Substitutions in an antibody Fv against a Methylobacterium HicA family toxin

Target, a type II toxin-antitoxin system HicA family toxin: MAAVTPAAAIDRARALLVAEGFVEVGQGTRGESFYFSLPGAEGQLRVANHPRTPRQRLKHPEVVASLVVAEPLSEAALRGRLSATLRDFRARRGQPTMAIKPPRQL

Starting Fv: VH: EVQLVQSGPEVKKPGASIKVSCRASGYSVTIQQVTWVRQAPGQGLEWMGWIGGFLGLTNSAQKFQGRVTMTTDTSTSTAYMEVRSLRSDDTAVYYCARLGYGSPDSDASDYWGQGTLVTVSS VL: DIVMTQSPLSLPVTLGQPASISCRSSRGVVDSNGITFLNWFQQRPGQSPRRLIHNASYRDSGVPDRFSGSGSRTDFTLKISRVEAEDVGVYYCMQYFNSPYTFGQGTKVEIK

The two are predicted to dock like this:
């Protein structure tokens, strides 16, 4: 399976998230990061081509899971990474008293 | 053009189960989130739940907790919704739908099945 | 659960005249990004529902421009600028901000 650019992989991830039932609720100013909510659930999931800085993580604690695509990926690799990100998102919804974990890094 | 075709009407006794199918056909074969909504005779719409098109995550109304199972078969582009321990007040038309909860600014279309009448009576 | 209350429940209208349907939610259905999780559906007699408006004010593809949605936070309105015979049916608002998603009771639109 041929790898696609990070931008193409991110567009594919956005479509898969919508297919799962997420709603895109925000974008970064340069169109390189995308934020999703799952109606009825707390927290947001981020998809981007770069990791957040520590300052950005502190400023936006509502982001509880992040998929970062900084290099070309095949469809299979993308699906695997997105699946793992979704499991992280689900796990954090039920954790009492825990601090919001940093976004997932590549 | 996308079409959702549901299984035919059924008559069931209290305590039985029903499994309603919802097959997507047309140009796009990619399975999407499927929402299940029911409507008792002469009544309004009631959301039952949805099943995601990527991982099959589910979300359902708490009143159906333990009685409703939603599944998908990606090889046939078919979603299923099963209601167990049927009661007479489960008599309704059951709809499947693809509602498309994309971004607010995007063009959006929904698609609905034709409905499946399930009658629960002694 | 978020309760959605529609008014009126029965709306007799005259062809060519405007119609207005109100929907009120028991709590806000807007997230921190300003996204409103409210849809409007139409169900013509004997047919499956059809979404007319998503996110309070955005018309779905193929929906005539005589339909418009407006409102904020908890108070929402669906307007039909000139009622046509094909607009007969029951109209529902629905919130999908919190699970379970909930519909209003429905507003039956009929021609006088």
């Amino acid at each position: 399976m041929a790898a696609v650019t990070p931008a193409a992989a991110i567009d594919r991830a956005r479509a898969l998230l919508v297919a799962e039932g997420f709603v895109e609720v925000g974008q970064g100013t340069r169109g390189e990061s995308f934020y999703f909510s799952l109606p009825g659930a707390e927290g947001q999931l981020r998809v981007a081509n770069h990791p957040r800085t520590p300052r950005q993580r502190l400023k936006h604690p509502e982001v509880v899971a992040s998929l970062v695509v900084a290099e070309p990926l095949s469809e299979a690799a993308l699906r695997g990474r997105l699946s793992a990100t979704l499991r992280d998102f689900r796990a954090r919804r039920g954790q009492p008293t825990m601090a919001i974990k940093p976004p997932r890094q590549l | 053009e996308v079409q959702l075709v549901q299984s035919g009407p059924e008559v069931k006794k209290p305590g039985a189960s029903i499994k309603v199918s919802c097959r997507a056909s047309g140009y796009s074969v990619t399975i999407q989130q499927v929402t299940w909504v029911r409507q008792a005779p002469g009544q309004g719409l009631e959301w039952m739940g949805w099943i995601g098109g990527f991982l099959g995550l589910t979300n359902s109304a708490q009143k159906f907790q333990g009685r409703v199972t939603m599944t998908t078969d990606t090889s046939t582009s078919t979603a299923y919704m099963e209601v167990r321990s049927l009661r007479s007040d489960d008599t309704a038309v059951y709809y499947c739908a693809r509602l498309g909860y994309g971004s607010p600014d995007s063009d959006a279309s929904d698609y609905w099945g034709q409905g499946t009448l399930v009658t629960v009576s002694s | 659960d978020i309760v959605m209350t529609q008014s009126p429940l029965s709306l007799p209208v005259t062809l060519g005249q405007p119609a207005s349907i109100s929907c009120r939610s028991s709590r806000g259905v807007v997230d921190s990004n300003g996204i409103t999780f409210l849809n409007w559906f139409q169900q013509r007699p004997g047919q499956s529902p059809r979404r007319l408006i998503h996110n309070a004010s955005y018309r779905d593809s193929g929906v005539p421009d005589r339909f418009s949605g407006s409102g904020s936070r908890t108070d929402f309105t669906l307007k039909i600028s000139r009622v046509e015979a094909e607009d007969v049916g029951v109209y529902y608002c629905m919130q999908y901000f919190n699970s379970p998603y909930t519909f209003g009771q429905g507003t039956k639109v009929e021609i006088k």

The site spanned a target helix bearing Ala19 and Glu20, a neighbouring helix bearing Arg79 to Arg90, a strand with Val23 and Val25, and the Pro39–Gly40 loop. VH lay mainly against the helices, and VL against the strand and loop. Antibody residues are labelled VH or VL and numbered sequentially along each chain; unlabelled residues are the target's. All structures and binding outcomes here were predicted, and none was measured.

The first candidate was VL p.Ile35Tyr, in CDR-L1, where isoleucine rested against Val25. Predicted binding improved over the starting design, and this became the current lead. Tyrosine reached both Val23 and Val25, the pose shifted, and VL Asn33 gained a hydrogen bond to Gln44, although VL Phe37 left Val23. The broad ring probably covered the hydrophobic strand better.

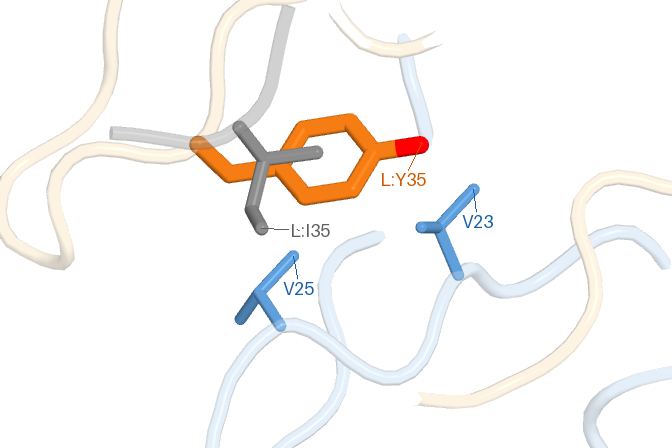
VL p.Ile35Tyr beside Val23 and Val25, with the old side chain gray, the new one orange and target residues blue. In every panel, a dashed line is a polar contact in that particular model; the text counts only contacts that most of the models share.

VL p.Asp31Asn altered a CDR-L1 residue that only grazed Val25, Ser37 and Gln44. It left predicted affinity about as it was and was not kept. Asparagine made the same faint contacts, suggesting that the charge mattered little.

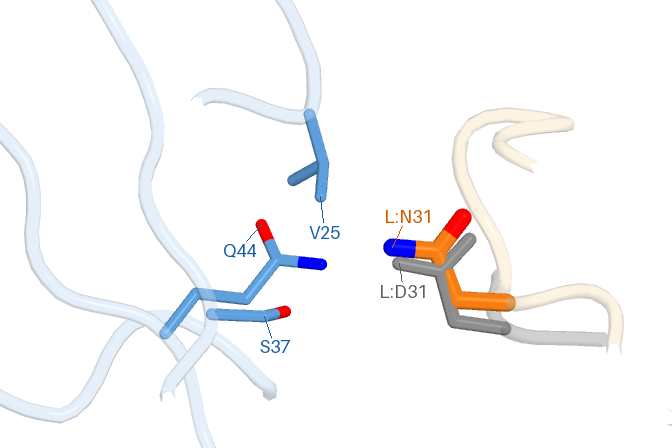
VL p.Asp31Asn with Val25, Ser37 and Gln44.

Next, VH p.Pro104Asn was combined with VL p.Asp31Gly/p.Phe37Leu/p.Tyr101Ile. VH Pro104 had touched Glu24, VL Asp31 was peripheral, VL Phe37 met Ser37 and Pro39, and VL Tyr101 lay against Pro39 and hydrogen-bonded to its backbone. The affinity prediction fell sharply. None of the replacements held a steady target contact. Losing both rings around Pro39 was a plausible cause, though no substitution was isolated.

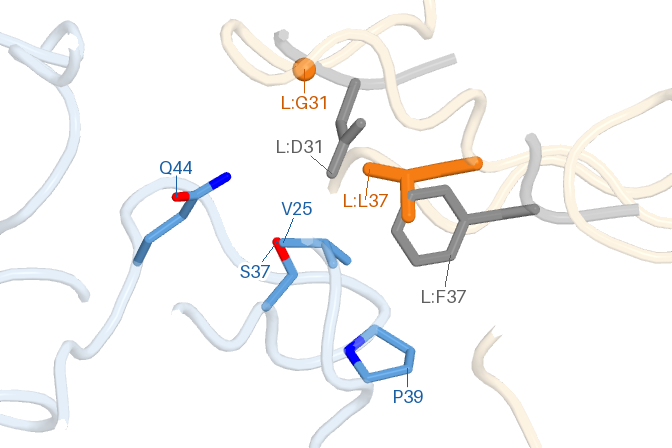
VL p.Phe37Leu/p.Asp31Gly with Val25, Ser37, Pro39 and Gln44.

VH p.Gln32Thr/p.Gly53Arg/p.Phe54Asn came with VL p.Asp31Asn, at the edge of the site. VH Gln32 touched Ala19, the VH Gly53 backbone bonded to Ala19 and Glu20, and VH Phe54 sat among Leu16, Glu20, Arg79, Leu82 and Leu86. The modelled complex was much weaker. Threonine still touched Ala19, but arginine lost the backbone bonds and VH Asn54 kept only a backbone bond to Glu20. Vacating the leucine-lined patch and disturbing CDR-H2 may both have contributed.

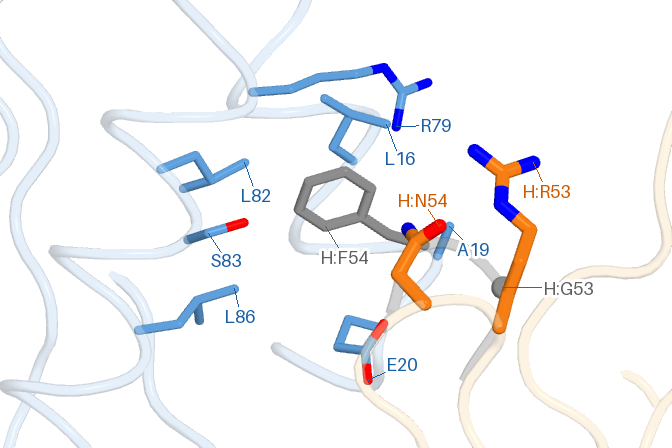
VH p.Phe54Asn/p.Gly53Arg with Leu16, Ala19, Glu20, Arg79, Leu82 and Leu86.

VH p.Leu55Phe enlarged a CDR-H2 residue that touched Leu86 and bonded through its backbone to Glu20. Computed binding deteriorated versus the current lead. The ring added contact with Glu20 and Ser83, but VH Phe54 lost its packing against Glu20, Leu82 and Leu86. The extra bulk apparently displaced a more useful neighbour.

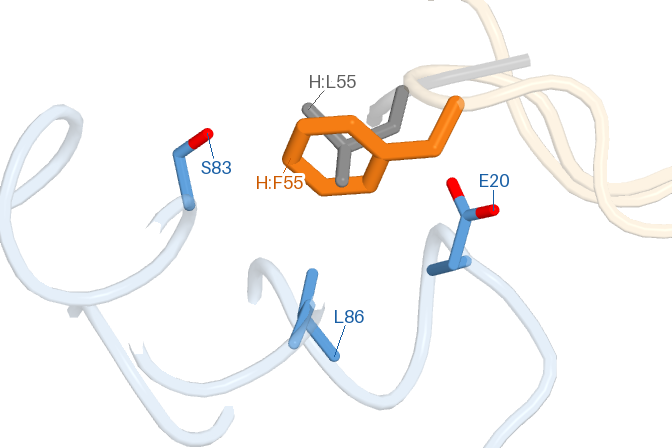
VH p.Leu55Phe with Glu20, Ser83 and Leu86.

Another candidate joined VH p.Gln32His/p.Phe54Tyr to VL p.Asp31Asn/p.Asn98Gly. VH Gln32 met Ala19 and VH Phe54 filled the leucine patch, while VL Asp31 and VL Asn98 merely brushed the target, the latter at Gly40. The set improved predicted affinity and became the current lead. Tyrosine retained the leucine contacts and added a hydrogen bond to the Arg79 backbone, the other replacements made only light contact, and VH Gly53 lost its bond to Glu20. No single substitution could be credited.

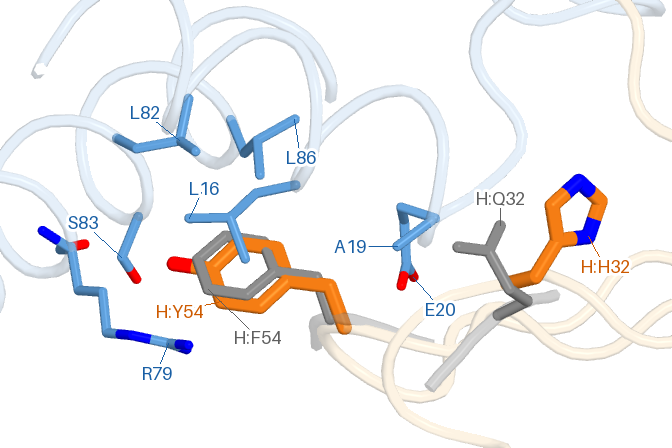
VH p.Phe54Tyr/p.Gln32His with Leu16, Ala19, Glu20, Arg79, Leu82 and Leu86.

VH p.Tyr54Arg/p.Gly102Pro was then paired with VL p.Asn31Met/p.Gly98Arg. Of the old residues, only VH Tyr54 was well engaged, between the helices; VH Gly102 had no steady contact, and the VL pair skimmed Val25, Gln44 and Gly40. The affinity call dropped steeply, and the Fv could not be placed reliably. A positive charge among leucines and near Arg79 was one suspect, although replacing either glycine might also have strained a loop.

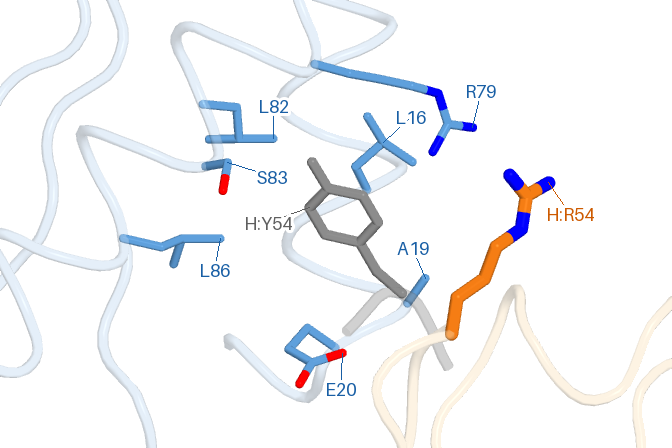
VH p.Tyr54Arg, overlaid on the earlier design's pose, with Leu16, Glu20, Arg79, Leu82 and Leu86.

VH p.Gly52Ile added a branched side chain where CDR-H2 passed lightly over Ala19 and Glu20. The complex was predicted to be far weaker, with no trustworthy binding arrangement. Glycine probably allowed a close approach or a backbone shape that isoleucine could not.

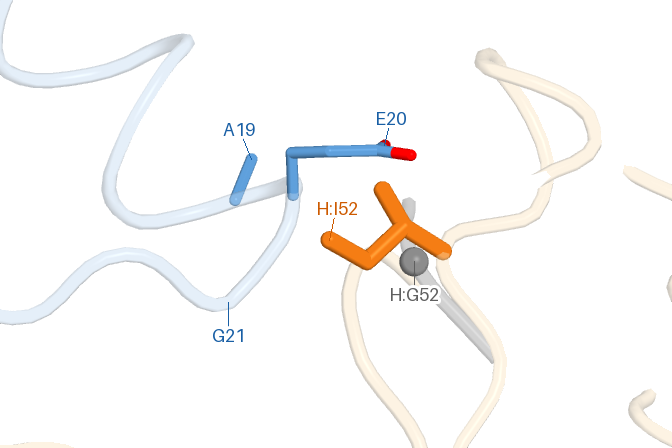
VH p.Gly52Ile, overlaid on the earlier design's pose, with Ala19, Glu20 and Gly21.

VH p.Pro104Ala changed a CDR-H3 residue that had no steady target contact in the current lead. Modelled binding held roughly steady, so proline stayed. Alanine brushed Arg14, Glu24 and Gln27, while VL Asn33 lost contact with Val25. The proline ring seemed dispensable.

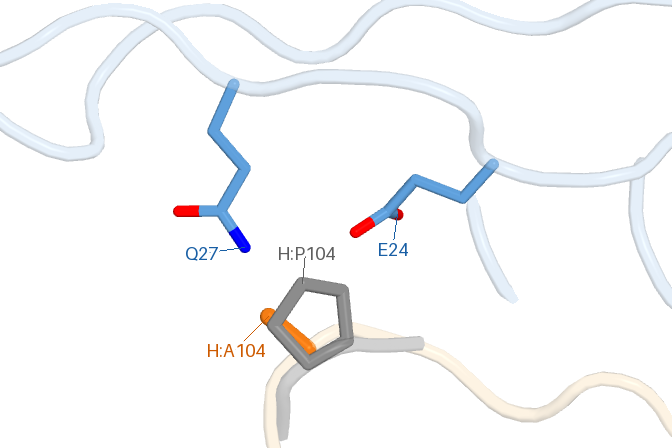
VH p.Pro104Ala with Glu24 and Gln27.

VH p.Trp50Val/p.Leu55Asn and VL p.Tyr35Asn/p.Tyr101Val were introduced together. VH Trp50 had contacted Leu38, VH Leu55 met Glu20 and Leu86, VL Tyr35 covered the strand valines, and VL Tyr101 held Pro39. Expected affinity weakened greatly, and no dependable pose emerged. Hydrophobic surface was likely stripped from too many places at once, though the individual costs were unknown.

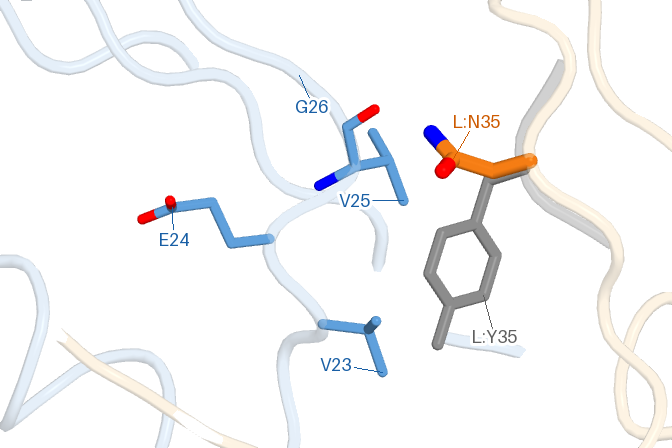
VL p.Tyr35Asn, overlaid on the earlier design's pose, with Val23, Glu24, Val25 and Gly26.

VL p.Phe97Ile replaced a CDR-L3 residue that met Gly40 backbone to backbone. The affinity prediction was essentially flat, and the current lead stood. That hydrogen bond survived, as might be expected of a contact needing no side chain. The bond from VH Tyr54 to Arg79 disappeared without evident cost.

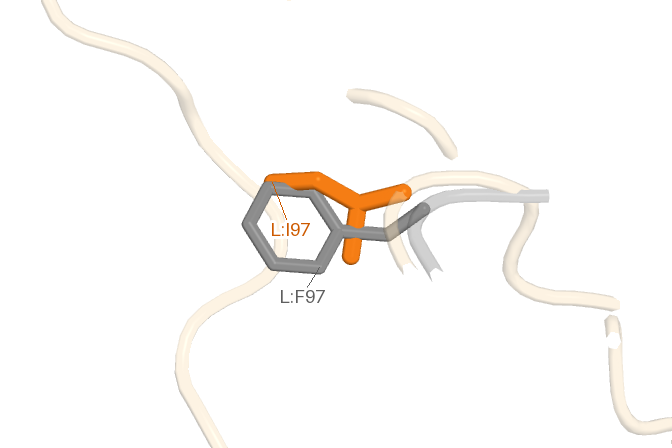
VL p.Phe97Ile, with no target residue near enough to be drawn.

VL p.Tyr35Ile restored the starting residue where tyrosine spanned Val23 and Val25. The computed complex was weaker, so tyrosine remained. Isoleucine reached only Val25, the pose moved, and VL Ser32 lost a hydrogen bond to Glu62. This supported the value of covering both valines.

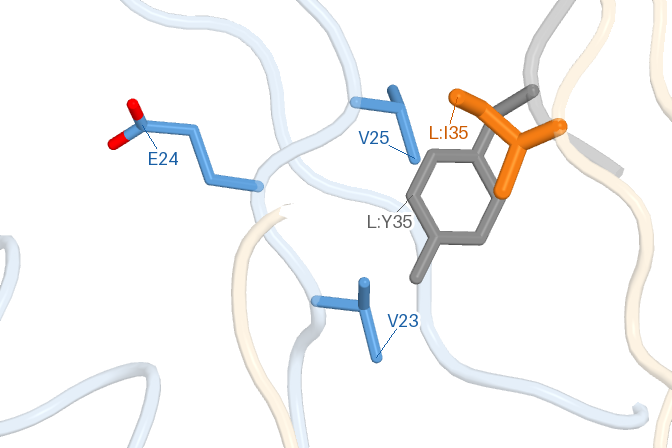
VL p.Tyr35Ile with Val23, Glu24 and Val25.

VL p.Tyr101Leu removed the CDR-L3 ring that touched Pro39 and bonded to its backbone. Predicted binding improved, making this the current lead. Leucine gave up the bond but kept the packing. VL Tyr96 and VL Ser99 gained backbone bonds to Gly40, while VL Phe37 left Pro39. A smaller side chain may have let CDR-L3 settle against the target loop. Those Gly40 bonds were not sufficient in themselves, since they had also appeared in the much poorer candidate containing VL Ile101, which lacked steady target contact at that position.

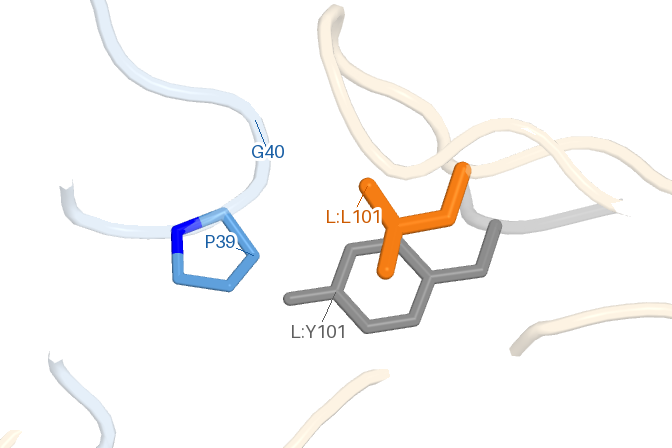
VL p.Tyr101Leu with Pro39 and Gly40.

VH p.Ile31Leu accompanied VL p.Phe37Met/p.Tyr96Phe/p.Ser99Thr. VH Ile31 grazed Ala19, VL Phe37 lay against Val25 and Ser37, and VL Tyr96 and VL Ser99 engaged the Pro39–Gly40 loop. Modelled affinity was much reduced. The CDR-L3 contacts persisted and VH Leu31 stayed peripheral, but methionine made no steady contact, the pose shifted, and VH Tyr54 lost packing against Glu20 and Leu86. Removal of the VL Phe37 ring was a likely but unisolated cause.

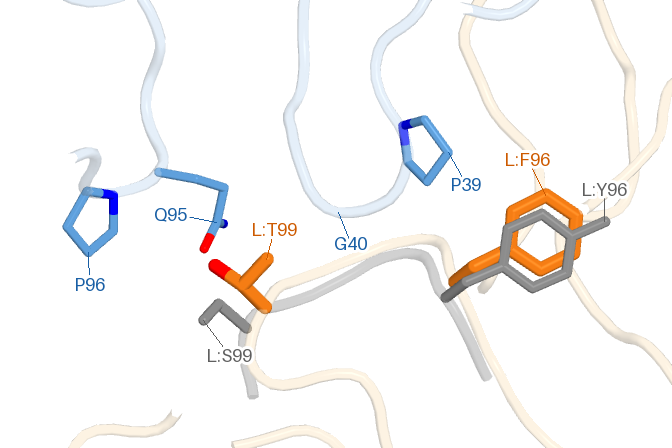
VL p.Tyr96Phe/p.Ser99Thr with Pro39, Gly40, Gln95 and Pro96, the old binder overlaid on the new pose.

VH p.Tyr54Phe took the hydroxyl off the ring lodged among Leu16, Glu20, Arg79, Leu82 and Leu86. The affinity call was about level, and tyrosine was retained. Phenylalanine made the same contacts, and VH Leu55 picked up Ser83. The ring appeared to be what mattered, leaving the earlier gain from the set containing VH p.Phe54Tyr unexplained.

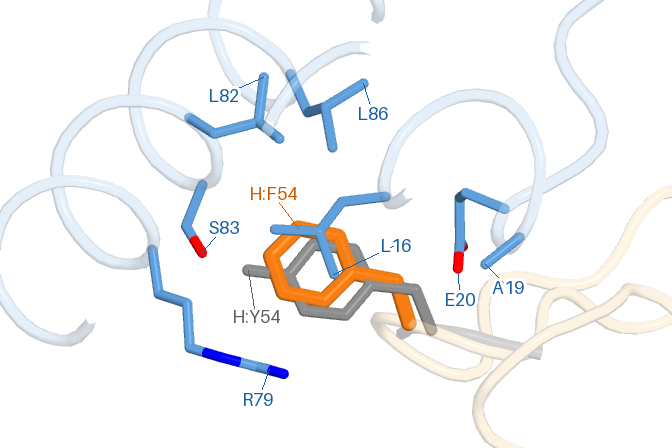
VH p.Tyr54Phe with Leu16, Glu20, Arg79, Leu82 and Leu86.

VL p.Phe37Val shortened the CDR-L1 side chain resting on Val25 and Ser37. The predicted complex was far weaker. Valine held no steady contact, the pose changed, and VH Tyr54, VH Tyr101 and VH Pro104 lost Leu86, Val23 and Arg14, respectively. The ring probably helped orient the whole Fv, consistent with the poor candidates carrying leucine or methionine here.

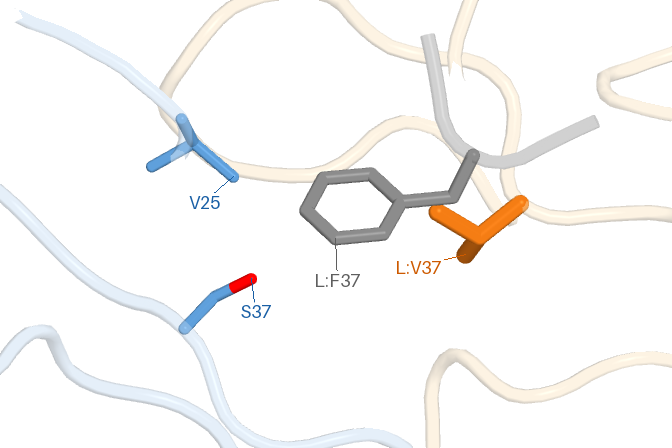
VL p.Phe37Val with Val25 and Ser37.

The best design carried VH p.Gln32His/p.Phe54Tyr and VL p.Asp31Asn/p.Ile35Tyr/p.Asn98Gly/p.Tyr101Leu. It was predicted to bind far better than the start, with a confidently modelled interface.

Final Fv: VH: EVQLVQSGPEVKKPGASIKVSCRASGYSVTIHQVTWVRQAPGQGLEWMGWIGGYLGLTNSAQKFQGRVTMTTDTSTSTAYMEVRSLRSDDTAVYYCARLGYGSPDSDASDYWGQGTLVTVSS VL: DIVMTQSPLSLPVTLGQPASISCRSSRGVVNSNGYTFLNWFQQRPGQSPRRLIHNASYRDSGVPDRFSGSGSRTDFTLKISRVEAEDVGVYYCMQYFGSPLTFGQGTKVEIK

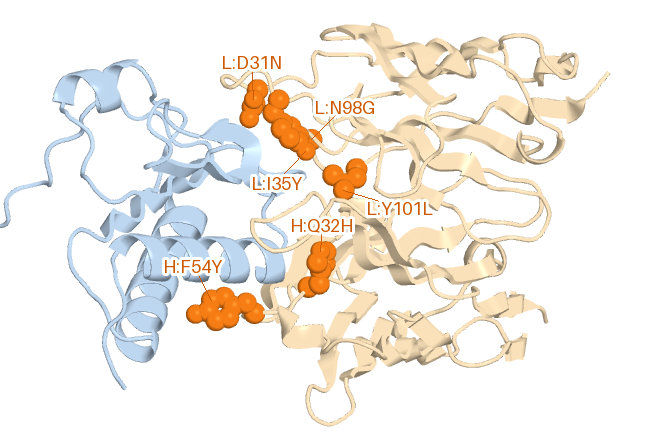
The final complex, with the target pale blue, the binder pale orange and side chains differing from the start as orange spheres.

At the helices, the predictions favored phenylalanine or tyrosine at VH 54 against the leucine patch, leucine over a bulkier ring at VH 55, and glycine at VH 52, in a CDR-H2 whose backbone bonded to Ala19 and Glu20. At the strand, they favored tyrosine at VL 35 across both valines and phenylalanine at VL 37. At the target loop, they favored leucine at VL 101 against Pro39, with CDR-L3 backbone bonds to Gly40. VL 31, VL 97 and VH 104 tolerated the single substitutions tried. The changes to avoid were crowding CDR-H2, shrinking VL 35 or VL 37 and, on the evidence of combined substitutions only, replacing the VH 54 ring with a polar or charged side chain.